An arginine sits on a helix of the target, a PglD N-terminal domain-containing protein from an unclassified Sphingopyxis, with two glutamates on one side of it and a valine and a threonine on the other. That helix and the nearby loops form most of the site our nanobody faces.

Target: MRHIIFGNGGHGREVADMLRRRLAASETICFATDGGGGAMFDLPVLDSAELGPDDTIYIAVGSGSAREEIERRLVTMGCRIGSMIASTALVSPFATLGEGALVSDFTMINAAAVVGRQFQCNMYAYVAHDCRIGDFVTFAPAACCNGGVEIGDHAYIGSGALIRQNIRIGRGATVGMGAVVVSDVPDFATVVGNPAGPMRPSCSHG

Starting nanobody: DVQLVESGGGLVQPGGSLRLSCAASESIARSYYWAWYRQGPGEQRELVAVISRSGIADYADSVKGRFTISRDNAKNMVYLLMSNLRPEDTAVYYCNRVQRDPWGQGTQVTVSS

Co-folded model of the target and the binder:
């Protein structure tokens, strides 16, 4: 069985390191990109067109929309989708986690959290108790999602953002780096700041 | 265990159309992907169409433009609309959650030349 990291950028390199710590020495790790070529960490970078049913794929691409497109294409080619859960991650046995998760070092997914497909939980981020996280959601490093939060599909939670308990983050929303989110965020909105609000200043005129 | 029942197959002339249906014993909304596969005599099962929960579909090259996969969570059904059928489309057709046990019995499609 081959383990294929799709994407050889920074996140892909982190995934390779974490997979090496989890896999048996007999298991093969490669990277893949569209077009392929070269090597990373002395591991081959395959053309994605070479992938097939004996390959387990880890999609190390930060954009949720891009992950969905890549996953669908690879599934159509017969590939299997894998999850990488770092040895230092603490995932509650009472949580549920969809396929294709990349759960990095020093993260937590707490009791009764329900997390969808292709979740990326980067280092030091957490999902507190009772959260409902959609499909293709990305947490950047140290993102803090407090209890009972709902997050829609394809949302992006920026590095070091703090999300107040019991609020809703809409589908496709972007929470900026370091934002302090104290109220609901609409679908496809981008919020920044402390307290978080729309990108343009709405209160500067009044 | 999930039970899958495929139906809608039959004998059809080249250029004809059929609509295949797939009923599942549990809600189809629980699975992110649904797919149709086919298996000709002496051949391996091959994927012909896949659809995501959001409704985005992909197709094998051999059926692009002729087949349409859909899913209806309210009716708890997955469909394959097959148009402009050719003799090489003759096969047993299966729905599945993408290569997961169990499989259904399939439904036979025969395109007479």
């Amino acid at each position: 069985m081959r383990h294929i990291i799709f994407g050889n950028g920074g996140h892909g390199r982190e995934v390779a390191d974490m997979l090496r710590r989890r896999l048996a020495a007999s298991e093969t790790i490669c990277f893949a990109t569209d077009g392929g070529g070269g090597a990373m960490f002395d591991l081959p970078v395959l053309d994605s067109a070479e992938l097939g049913p004996d390959d387990t794929i880890y999609i190390a691409v930060g954009s949720g929309s891009a992950r969905e497109e890549i996953e669908r294409r690879l599934v159509t080619m017969g590939c299997r989708i894998g999850s990488m859960i770092a040895s230092t991650a603490l995932v509650s046995p009472f949580a549920t986690l969809g396929e294709g998760a990349l759960v990095s070092d020093f993260t937590m997914i707490n009791a009764a959290a329900v997390v969808g497909r292709q979740f990326q939980c980067n280092m030091y981020a957490y999902v507190a108790h009772d959260c409902r996280i959609g499909d293709f959601v990305t947490f950047a490093p140290a993102a803090c999602c407090n209890g009972g939060v709902e997050i829609g599909d394809h949302a992006y939670i920026g590095s070091g953002a703090l999300i107040r308990q019991n609020i809703r983050i809409g589908r496709g929303a972007t929470v900026g780096m370091g934002a302090v989110v104290v109220s609901d965020v609409p679908d496809f909105a981008t919020v920044v700041g402390n307290p978080a609000g729309p990108m343009r200043p709405s209160c500067s005129h009044g | 265990d999930v039970q899958l029942v495929e139906s809608g197959g039959g004998l059809v002339q080249p250029g004809g159309s059929l609509r295949l249906s797939c009923a599942a014993s549990e809600s189809i909304a629980r699975s992110y992907y649904w797919a149709w596969y086919r298996q000709g005599p002496g051949e391996q099962r091959e994927l012909v169409a896949v659809i995501s929960r959001s409704g985005i579909a992909d197709y094998a090259d051999s059926v692009k433009g002729r087949f349409t996969i859909s899913r209806d969570n309210a009716k708890n059904m997955v469909y394959l609309l097959m148009s402009n059928l050719r003799p090489e489309d003759t096969a047993v057709y299966y729905c599945n959650r993408v290569q997961r046990d169990p499989w259904g019995q399939g439904t036979q499609v025969t395109v007479s030349s």

All structures and outcomes here are predicted by a model, and none comes from an experiment. Numbering is sequential along each chain, with no antibody scheme. Each round mutates the reference, the best design so far.

## Round 1: S54D

Problem: What does S54D, a new negative charge in the binder's CDR2, do?

Solution: It is predicted to be neutral, so the reference stands. The serine only grazes target E68, and the aspartate puts a like charge beside that residue. Binder D58 also loses its packing and salt bridge with the helix arginine, target R72, without evident net cost.

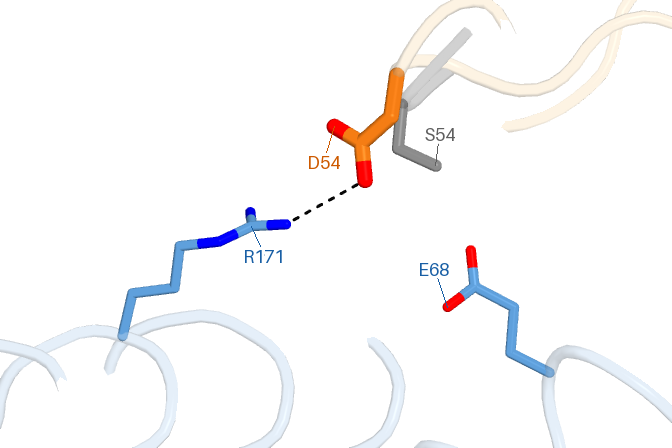
S54D with target E68 and R171, the old side chain in gray, the new in orange and target residues in blue. Throughout, dashed lines are the polar contacts of just the one model drawn; the text follows the consensus of the predictions, so the two can differ.

## Round 2: R53K

Problem: Does exchanging one positive residue for another in CDR2, R53K, matter?

Solution: The mutation is predicted to be beneficial and is kept. Both side chains form a salt bridge with target D135, so the contacts do not explain lysine's advantage.

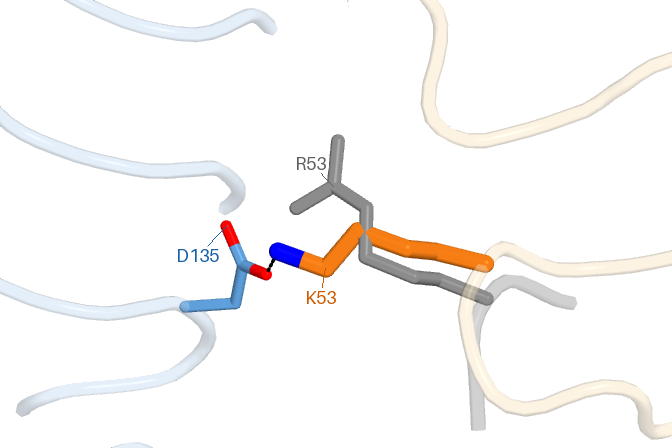
R53K beside target D135.

## Round 3: Y32F and D58N

Problem: What if Y32F removes a hydroxyl from CDR1 while D58N removes a charge from CDR2?

Solution: The pair is predicted to be strongly deleterious and is dropped. In the reference, binder Y32 hydrogen-bonds to target E68, and binder D58 pairs with target R72. The variant cannot be placed reliably, and we cannot separate the two effects.

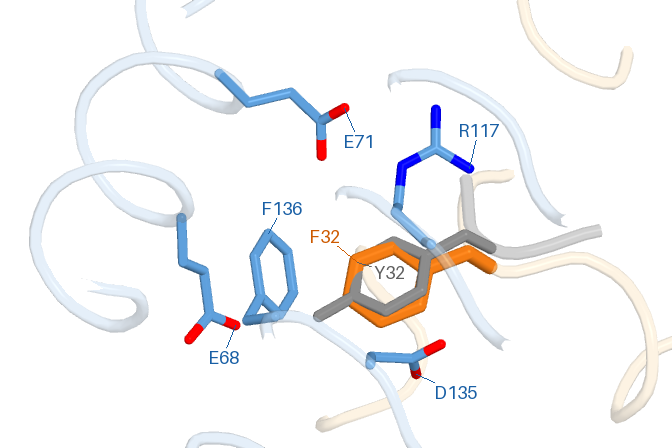
Y32F among target E68, E71, R117, D135 and F136.

## Round 4: Q99W

Problem: How does a large aromatic residue fare in CDR3, with Q99W?

Solution: Predicted to be beneficial, it joins the reference. The glutamine has a backbone hydrogen bond with target R80. Tryptophan lies against R80 and hydrogen-bonds to the backbone of target G78, plausibly because it offers both a broad ring and a donor. Meanwhile, binder L47 replaces binder Y33 against target V75.

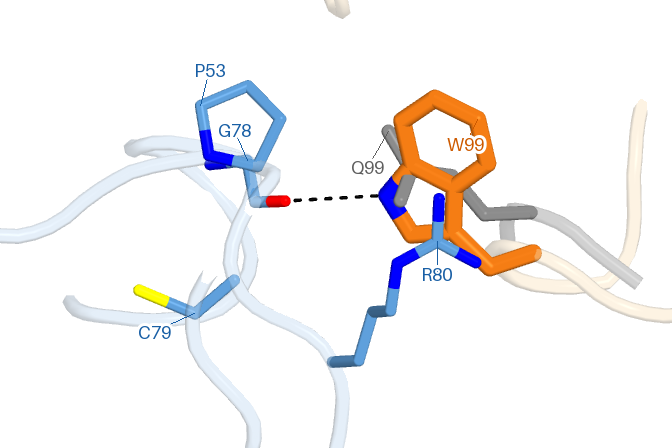
Q99W with target P53, G78, C79 and R80.

## Round 5: S54D

Problem: What does S54D do now that the binder carries K53 and W99?

Solution: This time it is predicted to be beneficial, and it is carried forward. The serine has no stable partner, and the aspartate again sits near the like charge of target E68, which does not explain the gain. A mutation's outcome can evidently depend on its background.

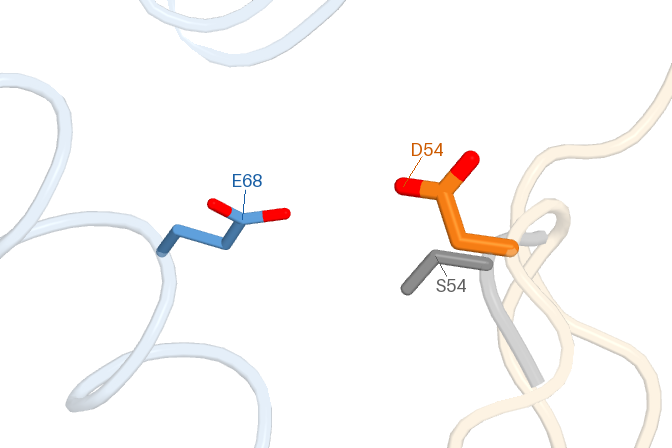
S54D next to target E68.

## Round 6: R100K

Problem: What follows from R100K, a shorter positive side chain in CDR3?

Solution: Lysine is predicted to be beneficial and stays. Like the arginine, it rests against target E99 and forms a salt bridge with it, leaving the reason for the preference open.

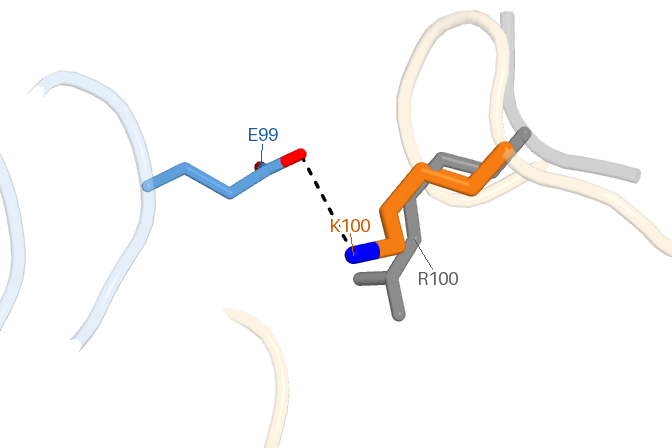
R100K beside target E99.

## Round 7: K53F

Problem: What happens when K53F trades a CDR2 charge for an aromatic ring?

Solution: The trade is predicted to be strongly deleterious, and no trustworthy complex emerges. Phenylalanine cannot reproduce the salt bridge to target D135, which suggests that this acidic spot needs a positive partner. The binder keeps K53.

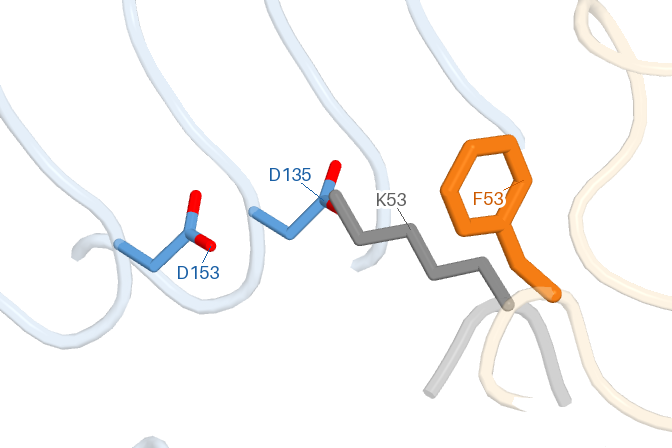
K53F with target D135 and D153.

## Round 8: Y33N

Problem: How does CDR1 respond to Y33N, a small amide in place of a ring?

Solution: This mutation is predicted to be strongly deleterious and is discarded. Binder Y33 hydrogen-bonds to target E71 and nestles against E71, R72 and R117. Asparagine is probably too small to span them, though the variant's placement is uncertain.

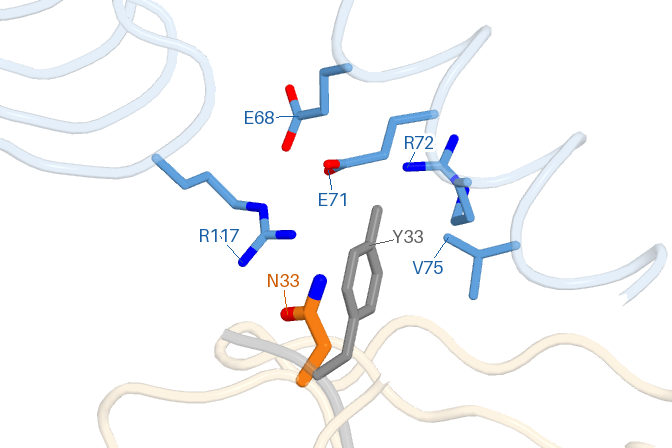
Y33N laid onto the reference pose, with target E68, E71, R72, V75 and R117.

## Round 9: D58I

Problem: Suppose D58I makes a CDR2 acid branched and hydrophobic. What then?

Solution: Isoleucine is predicted to be strongly deleterious, so the aspartate remains. D58 touches target R72 and T76 and forms a salt bridge with R72. The variant has no dependable pose, so lost charge and added bulk are both possible causes.

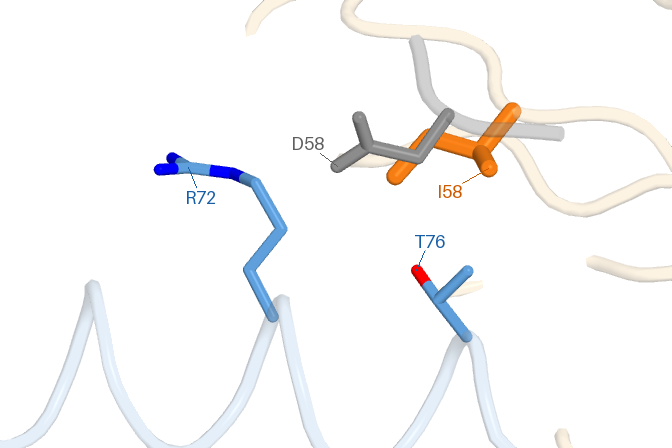
D58I near target R72 and T76.

## Round 10: D58H

Problem: What does a polar ring, D58H, do at the same position?

Solution: It is also predicted to be strongly deleterious and is set aside. Histidine keeps the contact with target T76 but loses R72, which now hydrogen-bonds to binder Y32 and forms a salt bridge with binder D54. Binder Y33 gains target V75, while binder L47 and V50 lose V75 and T76, respectively. The ring may disturb the fit along the helix.

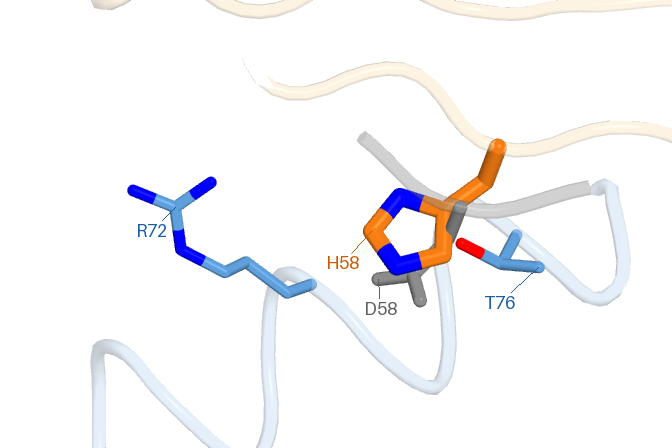
D58H near target R72 and T76.

## Round 11: Y33K

Problem: What is the effect of a flexible positive side chain in CDR1, Y33K?

Solution: The effect is predicted to be strongly deleterious, and the reference is unchanged. Lysine could in principle pair with target E71, but the model finds no convincing arrangement. Charge seems a poor substitute for the ring's packing against target E71, R72 and R117.

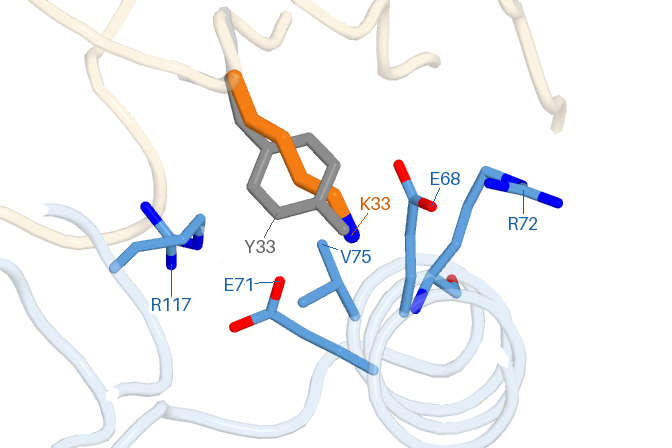
Y33K laid onto the reference pose, with target E68, E71, R72, V75 and R117.

## Round 12: Y33Q

Problem: Glutamine reaches farther than asparagine, so how does Y33Q fare?

Solution: It too is predicted to be strongly deleterious, with no reliable placement, and Y33 stays. All three replacements can form hydrogen bonds, so what they lack is probably tyrosine's flat surface against the target helix.

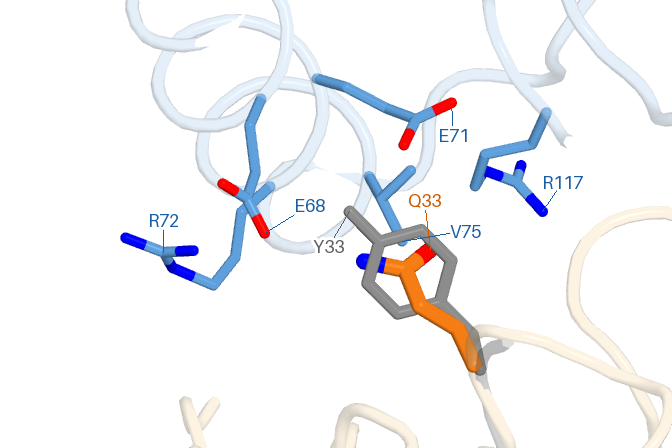
Y33Q laid onto the reference pose, with target E68, E71, R72, V75 and R117.

## Round 13: W99Q and K100R

Problem: What if W99Q and K100R together restore the starting CDR3?

Solution: The reversal is predicted to be deleterious and is not adopted. Glutamine only brushes target R80 and lacks the hydrogen bond to G78, while binder L47 leaves target V75. Arginine keeps the salt bridge to target E99 but loses the packing. This agrees with rounds 4 and 6, though it does not reveal each mutation's share.

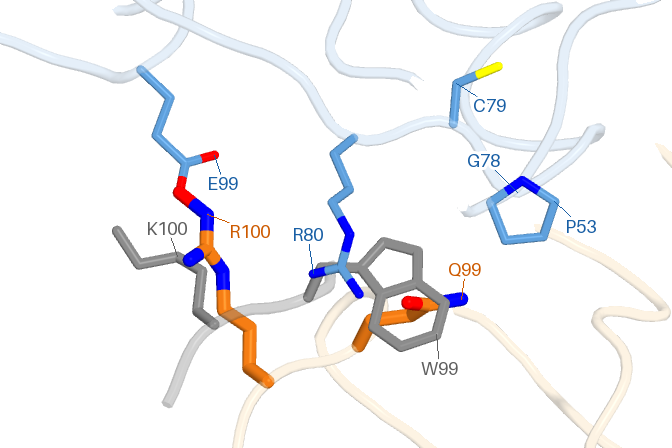
W99Q and K100R with target P53, G78, C79, R80 and E99.

## Round 14: S52A and D58S

Problem: What comes of trimming two CDR2 side chains, with S52A and D58S?

Solution: Together they are predicted to be beneficial, and both enter the reference. Binder A52 lightly touches target R72, where S52 has no lasting contact. Binder S58 keeps target T76 but releases R72, which also leaves binder I56 and gains a hydrogen bond with binder Y32 and a salt bridge with binder D54. Target V75 passes from binder L47 to Y33.

D58H gives R72 the same two new bonds, so they alone cannot explain the gain. Serine may fit where bulkier residues do not, and binder V50 stays against target T76, but neither mutation is tested alone.

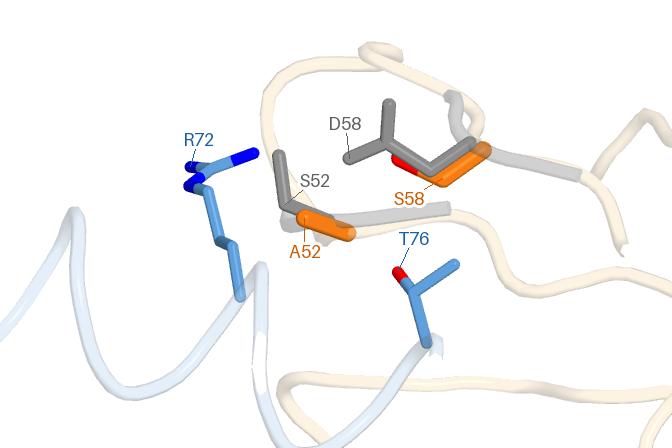
D58S and S52A with target R72 and T76.

## Round 15: Y32D

Problem: How does an acid do in place of a CDR1 ring, with Y32D?

Solution: Aspartate is predicted to be strongly deleterious, so Y32 is retained. The tyrosine hydrogen-bonds to target E68 and R72 and leans on R117, D135 and F136. Of these interactions, aspartate keeps only the packing with R117, adding a salt bridge there but bringing like charge near D135.

Binder K53 loses its bridge to D135, and binder D54 is no longer near target E68. Binder L47 and V98 pick up target G78 and I81, respectively, suggesting a shifted interface that one new charge pair cannot make up for.

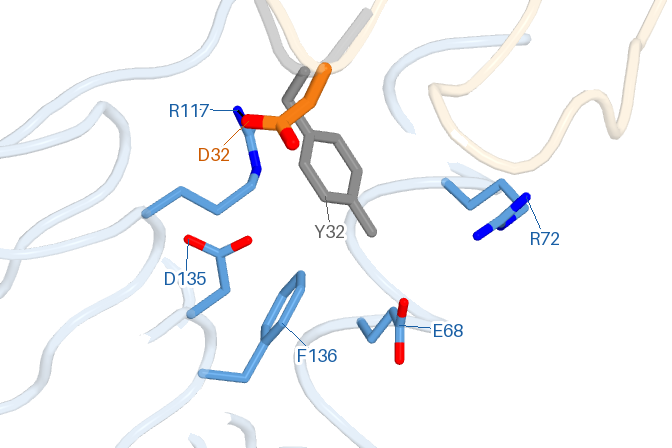
Y32D among target E68, R72, R117, D135 and F136.

## What the target wants

The best design comes from round 14. It carries S52A, R53K, S54D, D58S, Q99W and R100K, is predicted to be far better than the start, and has a confidently modelled interface.

Final nanobody: DVQLVESGGGLVQPGGSLRLSCAASESIARSYYWAWYRQGPGEQRELVAVIAKDGIASYADSVKGRFTISRDNAKNMVYLLMSNLRPEDTAVYYCNRVWKDPWGQGTQVTVSS

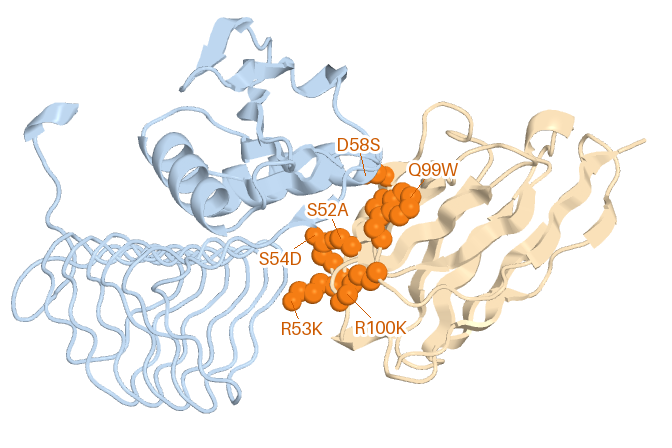
The final complex, with the target pale blue, the binder pale orange and side chains that differ from the start as orange spheres.

The predictions favor tyrosines at binder positions 32 and 33, combining broad packing around target R117 with hydrogen bonds to the helix. They favor lysines at 53 and 100, facing target D135 and E99, and tryptophan at 99, against target P53, G78 and R80. Binder L47, V50 and V98, never varied here, cover target V75 and T76 with hydrophobic side chains.

Around target R72, the preferred combination is alanine at 52, aspartate at 54 and serine at 58, so the salt bridge need not come from position 58. The predictions disfavor bulky residues at 58, phenylalanine at 53, and non-aromatic polar or charged replacements for either tyrosine, even when an opposite charge lies nearby.